# Designing a minibinder for a bacterial terminase ATPase subunit

The target is a bacterial terminase ATPase subunit N-terminal domain-containing protein.

Target sequence: MKKDKYYTIAENMYVEKFITVAEIARRIGVHERTIKRWKKDGDWSGKRKEFIEHFSLSKEDTFMQAKYMLQSFNVDLQNNHNIEPSRIYKFTNLLESVVRKEKEPMNIESFIRTIEKRTNIDKDIIDKIVDNLTDSD

Starting binder, 87 residues: MKKIEKSDNLFNLLAQFVSSIHSGNKEKAYELVKKIIEILNEEGVSDIDPDDMADEFRGKVEDGDEDDIEEFMMVLFFLIKKSVKNQ

In silico complex, binder last:
């Protein structure tokens, strides 16, 4: 099977449609090993990340990411698991990104309260998260 | 709470998925991938085989490649955002 015939179609399936290597191979009728080679040689993983980042620059995308991070912290707390410091650091970096774009002073509690107002996350959950993140001083 | 939106359900499933990865509950994480993709397919946001997606993730976890796992999570989050925007 010639690369010229199927390469661009397979690349689009991976990069923009997020289809798996196995399914691409089945759909176009080439061996999975061939798709893996094309993916590596063409840096399809890097192109996919660039595609995602191109469409993920809005303020609403930032708040949605913050929402799911807070919900994941709540799941951890409900299961009596600690929130790993690297995840707290990632969350505060997200806050710093918002502050730079907005040119407003904002701390972690204020950011979380802004998300609370824009989401349906239970206030009791938000309070527990704020207490967990701020009491370790 | 009289009604739960599908977008809130997807973000809750994503949160459970992230927590299951960090707690080492790999089997729960694989099941959550399937559920998330099934819902996204039903919404018309994606056309991905849920079993293939879960198998791909399993391979990335077994290989321990943090960059591959991060890419996978970026994809799920992007598709869920797309589903929310389509409402």
């Amino acid at each position: 099977m010639k690369k010229d015939k199927y390469y661009t179609i397979a690349e689009n399936m991976y990069v923009e449609k997020f289809i798996t290597v196995a399914e691409i191979a089945r759909r176009i009728g080439v061996h999975e090993r061939t798709i893996k080679r094309w993916k590596k040689d063409g840096d399809w993983s890097g192109k996919r990340k660039e595609f995602i980042e191109h469409f993920s620059l809005s303020k609403e995308d930032t708040f949605m990411q913050a929402k799911y991070m807070l919900q994941s912290f709540n799941v951890d707390l409900q299961n009596n698991h600690n929130i790993e410091p690297s995840r707290i650091y990632k969350f505060t970096n997200l806050l710093e990104s918002v502050v730079r774009k907005e040119k407003e002073p904002m701390n972690i509690e204020s950011f979380i309260r802004t998300i609370e107002k824009r989401t349906n996350i239970d206030k009791d959950i938000i309070d527990k998260i704020v207490d967990n993140l701020t009491d370790s001083d | 709470m009289k009604k739960i939106e599908k977008s809130d359900n997807l973000f809750n499933l994503l949160a459970q998925f992230v927590s299951s990865i960090h707690s080492g509950n790999k089997e729960k994480a694989y099941e959550l991938v399937k559920k998330i993709i099934e819902i996204l397919n039903e919404e018309g946001v994606s056309d991905i085989d849920p079993d293939d997606m879960a198998d791909e993730f399993r391979g990335k976890v077994e290989d321990g490649d943090e960059d591959d796992i991060e890419e996978f999570m970026m994809v799920l989050f992007f598709l869920i955002k797309k589903s929310v925007k389509n409402q």

All structures and binding effects described here are computed predictions, not experimental findings.

## F11→W, L14→F, V18→S and H22→D

Briefly: what do these replacements in the binder's helix 1 do to predicted binding?

Result: They impair it, so the starting design remains the incumbent, the best so far. Binder W11 keeps target Y68 but loses target M64, while binder F14 and S18 give up their packing against that tyrosine. Binder D22 adds a salt bridge to target R87, which apparently cannot offset the lost hydrophobic contact.

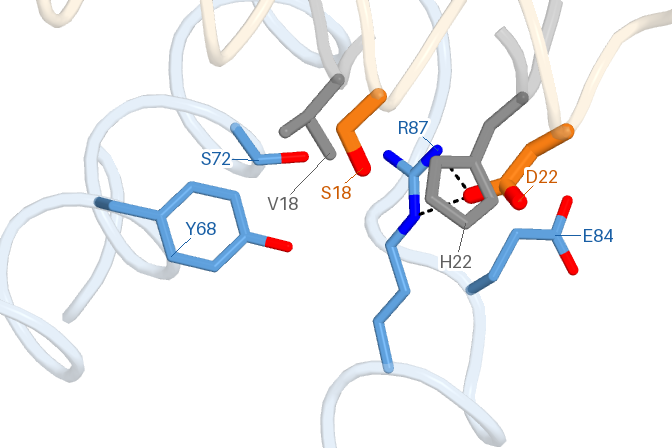
H22→D and V18→S near target Y68, S72 and R87, with old side chains gray, new ones orange and target residues blue. Each close-up shows one of several predicted models, with close polar atoms joined by dashes; only those that persist from model to model count as bonds in the text.

## I48→V and M53→P

Should I48→V with M53→P be avoided?

Result: Yes, predicted binding drops sharply. Shortening the binder's loop residue 48 trades hydrophobic contact with target F18 for contact with target E23. Binder P53 still meets target T20, but proline lacks a backbone hydrogen-bond donor and may distort helix 3.

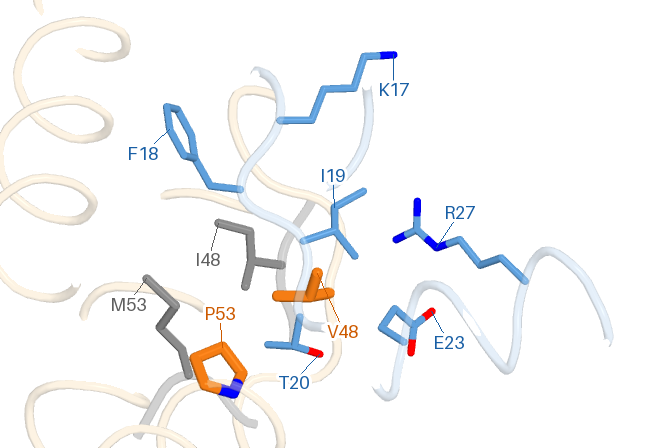
I48→V and M53→P near target F18, T20 and E23.

## S19→E and F78→H

Predict the consequence of S19→E and F78→H for target engagement.

Result: Probably weaker engagement. In helix 1, binder S19 packs against target V75 and hydrogen-bonds to target D76; glutamate does neither and may be repelled by the aspartate. In helix 4, binder F78 sits among target F18, F51, I52 and F55. The more polar histidine loses target F51 and likely suits this oily patch less well.

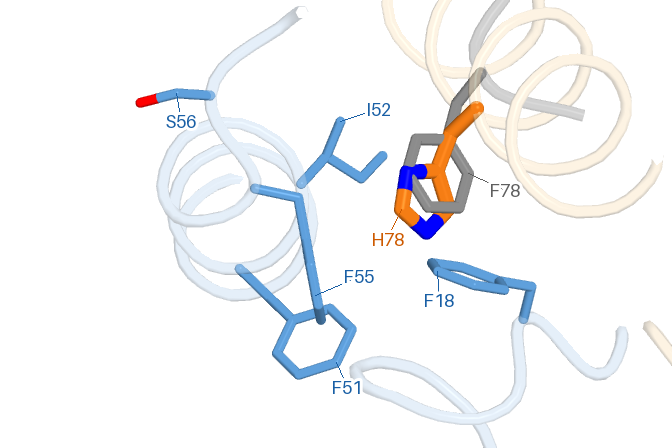
F78→H among target F18, F51, I52 and F55.

## A15→E and V75→I

Is predicted binding lower or higher after A15→E and V75→I?

Result: Lower. Binder A15 lies against target Q71 and S72, whereas the longer glutamate forms a salt bridge with target K67. The pose shifts, making some new contacts but costing helix 1 packing on target Y68, S72 and V75. In helix 4, binder I75 keeps valine's partners, target F18 and R48, so suspicion falls more on position 15.

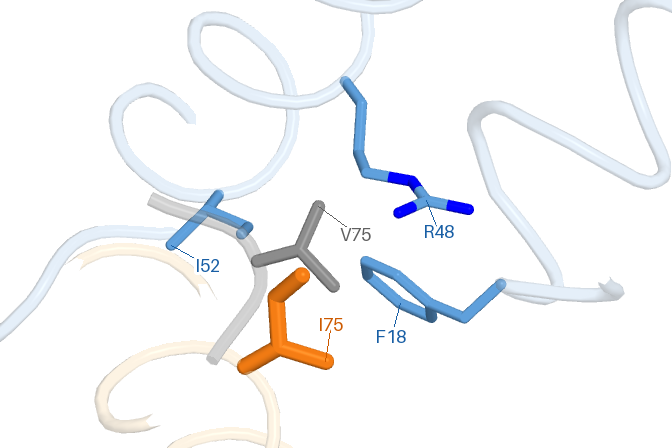
V75→I beside target F18, R48 and I52.

## E56→L, V75→I, F77→T and L79→R

True or false: this variant is predicted to bind less tightly than the incumbent.

Result: True, far less tightly, and no reliable pose emerges. In the incumbent, binder E56 meets target T20, binder F77 covers target M64, Q65 and Y68, and binder V75 and L79 rest against target F18. Losing the aromatic ring and putting a charge beside target F18 are plausible causes, though the new contacts are unknown.

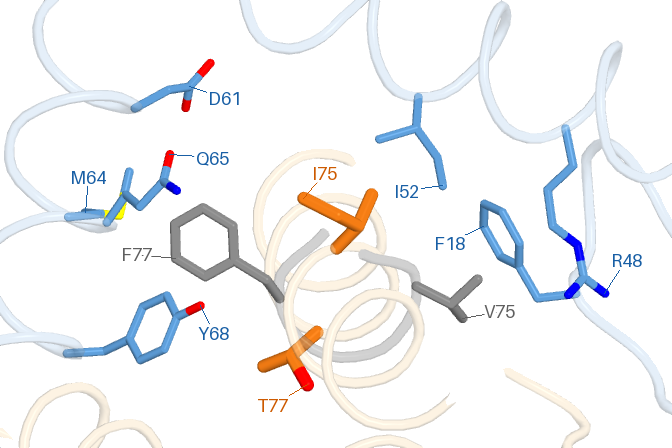
V75→I and F77→T, superimposed on the incumbent's pose, near target F18, R48, M64 and Y68.

## D49→H, D52→S, E71→D and F77→M

Up, down or flat: predicted binding after these replacements?

Result: Down. In helix 4, binder E71 hydrogen-bonds to target Y14 and S45 and forms a salt bridge with target R48. Aspartate keeps the charge but loses these bonds, presumably because it is too short. Binder M77 only grazes target Y68. Binder H49 loses a backbone hydrogen bond to target E23, and binder S52 swaps a salt bridge with target R26 for a hydrogen bond to target T20.

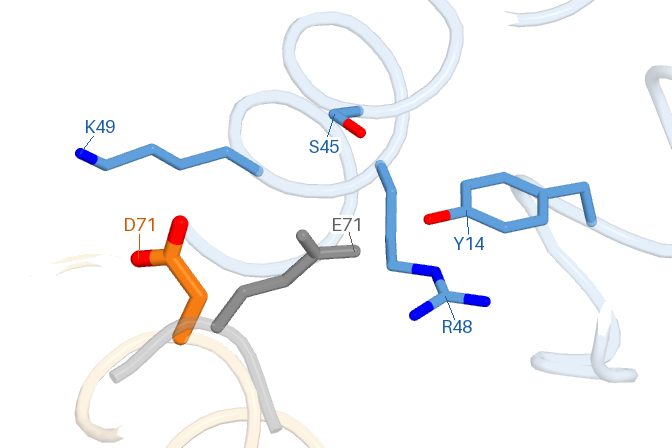
E71→D near target Y14, S45, R48 and K49.

## M53→W and V75→Y

Briefly: how do M53→W and V75→Y affect predicted binding?

Result: They impair it greatly. Binder W53 adds a hydrogen bond to the backbone of target F18, and binder Y75 extends to target I52. However, binder E71 loses its hydrogen bonds to target Y14 and S45, and binder E56 leaves target T20. The bulky rings may push neighboring residues out of position.

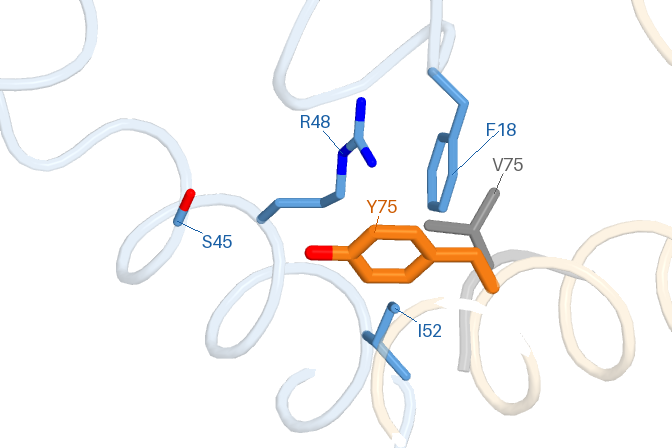
V75→Y near target F18, S45, R48 and I52.

## Q16→E, S23→P, D47→Q and E71→M

Should this combination be avoided?

Result: Yes, predicted binding falls steeply, and the complex cannot be modelled with confidence. Binder Q16 and S23 make only glancing contact in the incumbent, though proline could disturb helix 1. The other replacements remove acids that pair with target arginines: binder D47 with target R27, and binder E71 with target R48. Any of these changes could contribute.

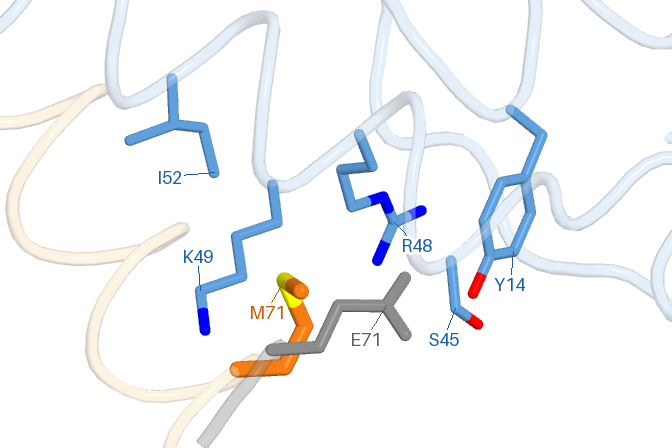
E71→M near target Y14, S45, R48 and K49.

## M53→Q and M74→I

Predict the consequence of M53→Q and M74→I for target engagement.

Result: Probably weaker engagement. Binder Q53 keeps target T20 and hydrogen-bonds to the backbone of target F18. In helix 4, binder M74 packs against target K49 and I52, but the shorter, branched isoleucine merely brushes the latter. Binder E71 also loses its bond to target Y14. The losses seem to outweigh the new hydrogen bond.

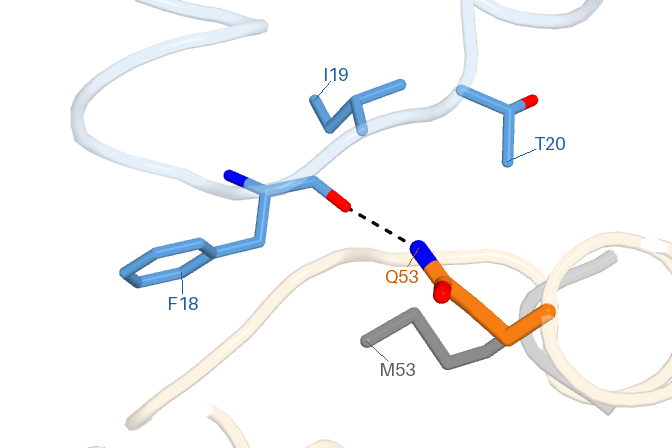
M53→Q near target F18, I19 and T20.

## S46→L and M73→E

Is predicted binding lower or higher after S46→L and M73→E?

Result: Higher, and this variant becomes the incumbent. Binder M73, in helix 4, has no lasting target contact, whereas glutamate packs against target Y68, hydrogen-bonds to it and forms a salt bridge with target K90. Binder E56 also gains a hydrogen bond to the backbone of target V21, although binder D47 releases target R27. The new acid is a likely contributor, but binder L46, in a loop away from the target, could help indirectly.

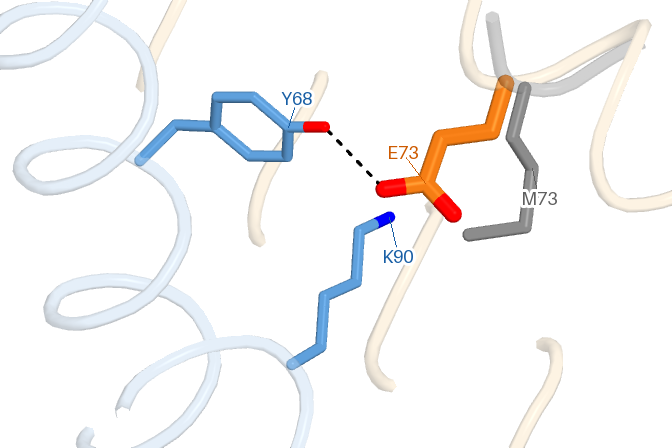
M73→E beside target Y68 and K90.

## K2→S, K6→I, V18→T and V33→A

True or false: this variant is predicted to bind less tightly than the incumbent.

Result: False; it is predicted to bind more tightly and becomes the incumbent. Binder T18, similar in shape to valine, preserves packing on target Y68 and S72 and adds a hydrogen bond to the tyrosine. Elsewhere, binder E70 pairs with target K90. Binder positions 2, 6 and 33 have no persistent target contacts, so their share of the gain is unclear.

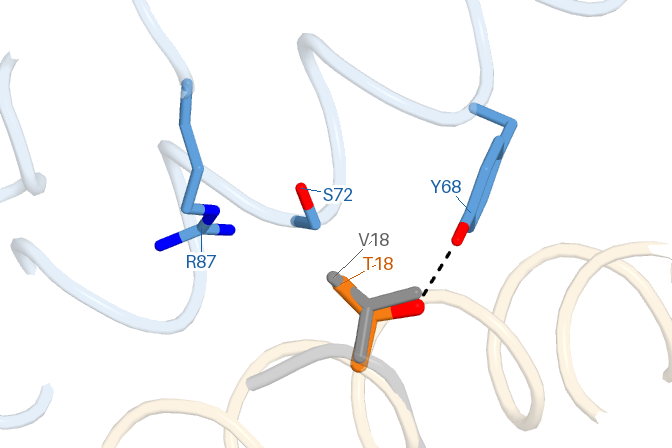
V18→T near target Y68, S72 and R87.

## A15→Y, S19→Y, H22→R and F77→I

Up, down or flat: predicted binding after these replacements?

Result: Far down. Binder Y15 reaches target Y68, and binder Y19 reaches target N79 and H81, but the hydrogen bond from position 19 to target D76 disappears. Binder T18 loses its packing, suggesting that the rings hold helix 1 away. Binder R22 pairs with target D76 yet sits beside the like-charged target R87, and binder I77 loses target M64 and Q65.

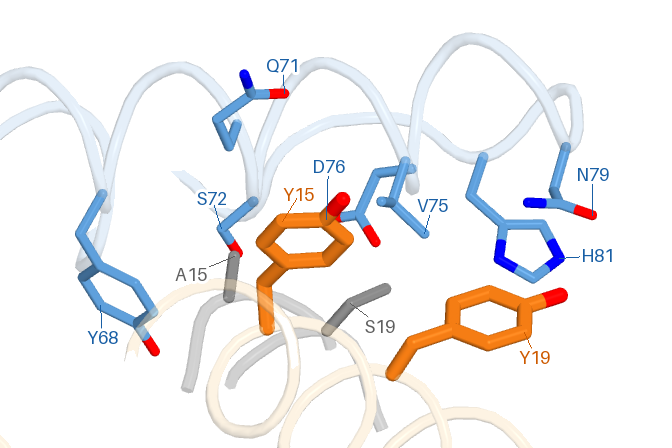
S19→Y and A15→Y near target Y68, Q71, V75, D76 and N79.

## A15→G and T18→V

Briefly: what do A15→G and T18→V do to predicted binding?

Result: They improve it, making this variant the incumbent. Binder G15 only skims target Y68, Q71 and S72. Restoring binder V18 keeps the packing on target Y68 and S72, and shows that threonine's hydrogen bond is dispensable here. Binder F78 gains target F51, and binder K81 bonds to the backbone of target F55. Glycine may let the helices settle differently, but neither replacement is tested alone.

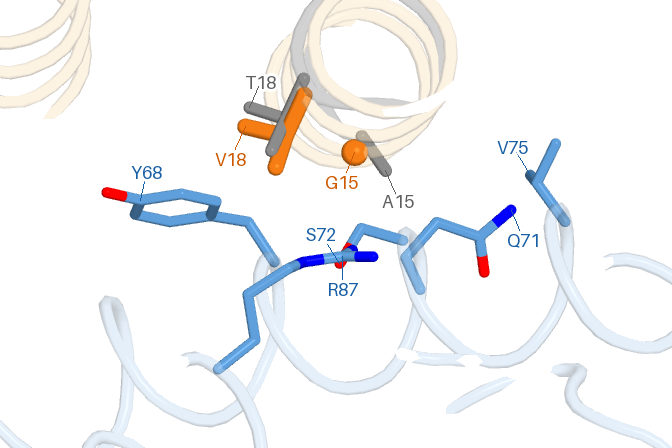
T18→V and A15→G near target Y68, Q71 and S72.

## F11→Y and K85→R

Should F11→Y with K85→R be avoided?

Result: Yes, predicted binding drops. Binder Y11 keeps target M64 while moving from target K67 to Y68. In helix 4, binder R85 preserves the salt bridge with target D61. Nearby, binder K81 loses target M64 and its bond to the backbone of target F55, which may matter; the replaced residues' own contacts explain little.

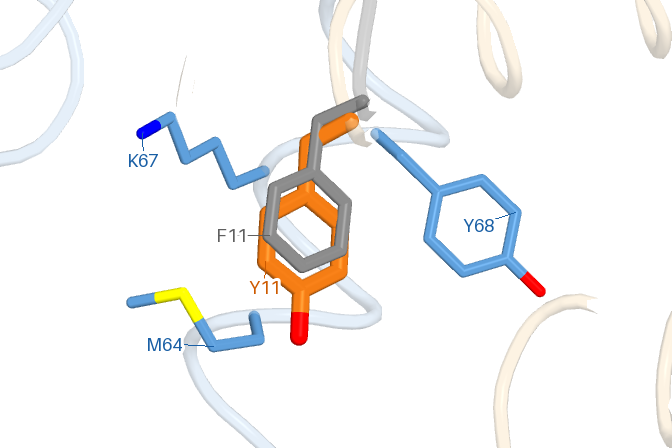
F11→Y near target M64, K67 and Y68.

## E71→V and M74→Q

Predict the consequence of E71→V and M74→Q for target engagement.

Result: Probably weaker engagement. Binder V71 still packs against target R48 and K49, but cannot supply glutamate's salt bridge or hydrogen bonds. Binder Q74 keeps target I52 and hydrogen-bonds to target Y68, while losing target K49 and E53. Giving up the polar network at position 71 is a likely cost.

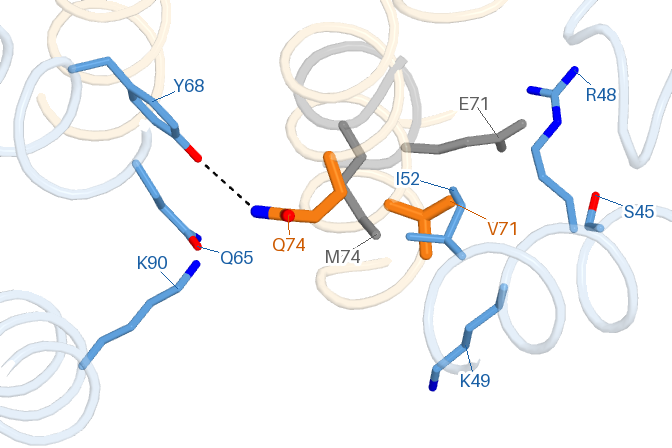
E71→V and M74→Q near target R48, K49, I52 and Y68.

## D8→L and L14→A

Is predicted binding lower or higher after D8→L and L14→A?

Result: Much lower. Leucine removes the salt bridge between binder position 8 and target K67. Binder A14 still touches target Y68 but offers less hydrophobic surface. Binder F11 also loses target M64, and binder F78 loses target F51, suggesting that the effect spreads beyond helix 1.

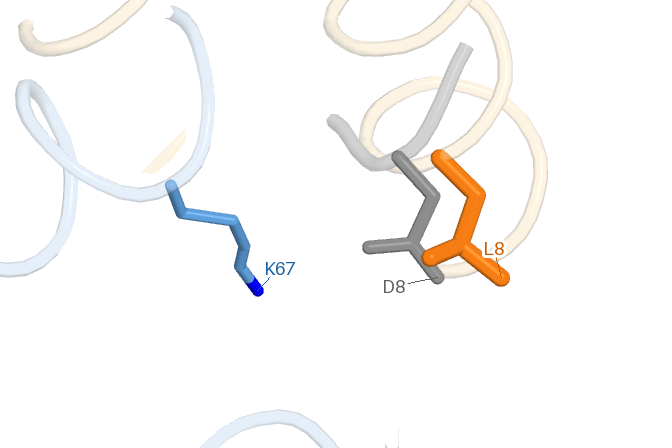
D8→L beside target K67.

## N12→S, G15→A, M74→R and F77→L

True or false: this variant is predicted to bind less tightly than the incumbent.

Result: True, far less tightly. Binder R74 brings positive charge next to target K49, which loses its bonds to binder D67 and E70, so repulsion is a plausible cause. Binder L77 loses target M64. Binder S12, like asparagine, only grazes target Q71, and binder A15 regains packing on target Q71 and S72.

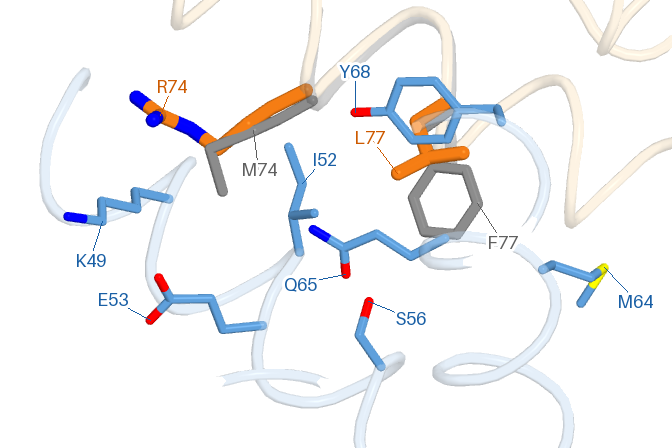
F77→L and M74→R near target K49, I52, M64 and Y68.

## The final design

The best design overall carries K2→S, K6→I, A15→G, V33→A, S46→L and M73→E. It has a confidently modelled interface and is predicted to bind far better than the start.

Final sequence: MSKIEISDNLFNLLGQFVSSIHSGNKEKAYELAKKIIEILNEEGVLDIDPDDMADEFRGKVEDGDEDDIEEFEMVLFFLIKKSVKNQ

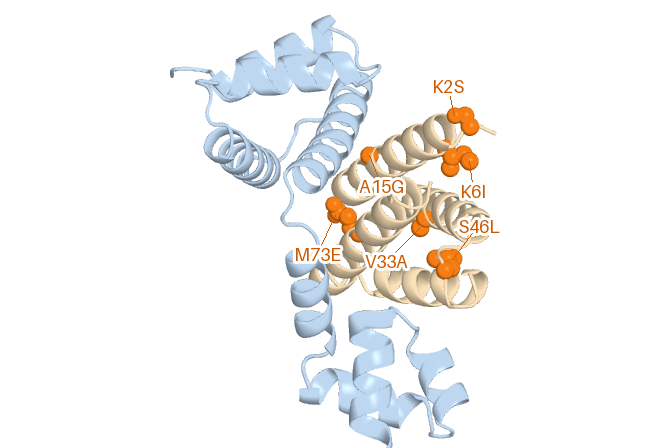
The final complex, with the target pale blue, the binder pale orange and side chains that differ from the start as orange spheres.

## What this target wants from a binder

Because replacements are tested in groups, preferences at single positions are inferences.

In binder helix 4, the predictions favor phenylalanine at 77 against target M64 and Y68, and at 78 against target F18, F51 and I52. Binder M74, V75 and L79 complete this hydrophobic face. Glutamate at binder position 71 has the reach and charge for target Y14, S45 and R48, while glutamate at 73 can bond to target Y68. Binder K81 and K85 complement target D61.

In binder helix 1, the predictions favor D8 opposite target K67, hydrophobic F11, L14 and V18 around target M64 and Y68, and small residues at 15 and 19. Threonine also appears tolerated at 18.

The predictions argue against bulky side chains at binder positions 15, 19, 53 and 75, helical prolines, smaller residues at 77 and positive charge near target K49. An extra hydrogen bond or salt bridge is not expected to help if it displaces established packing.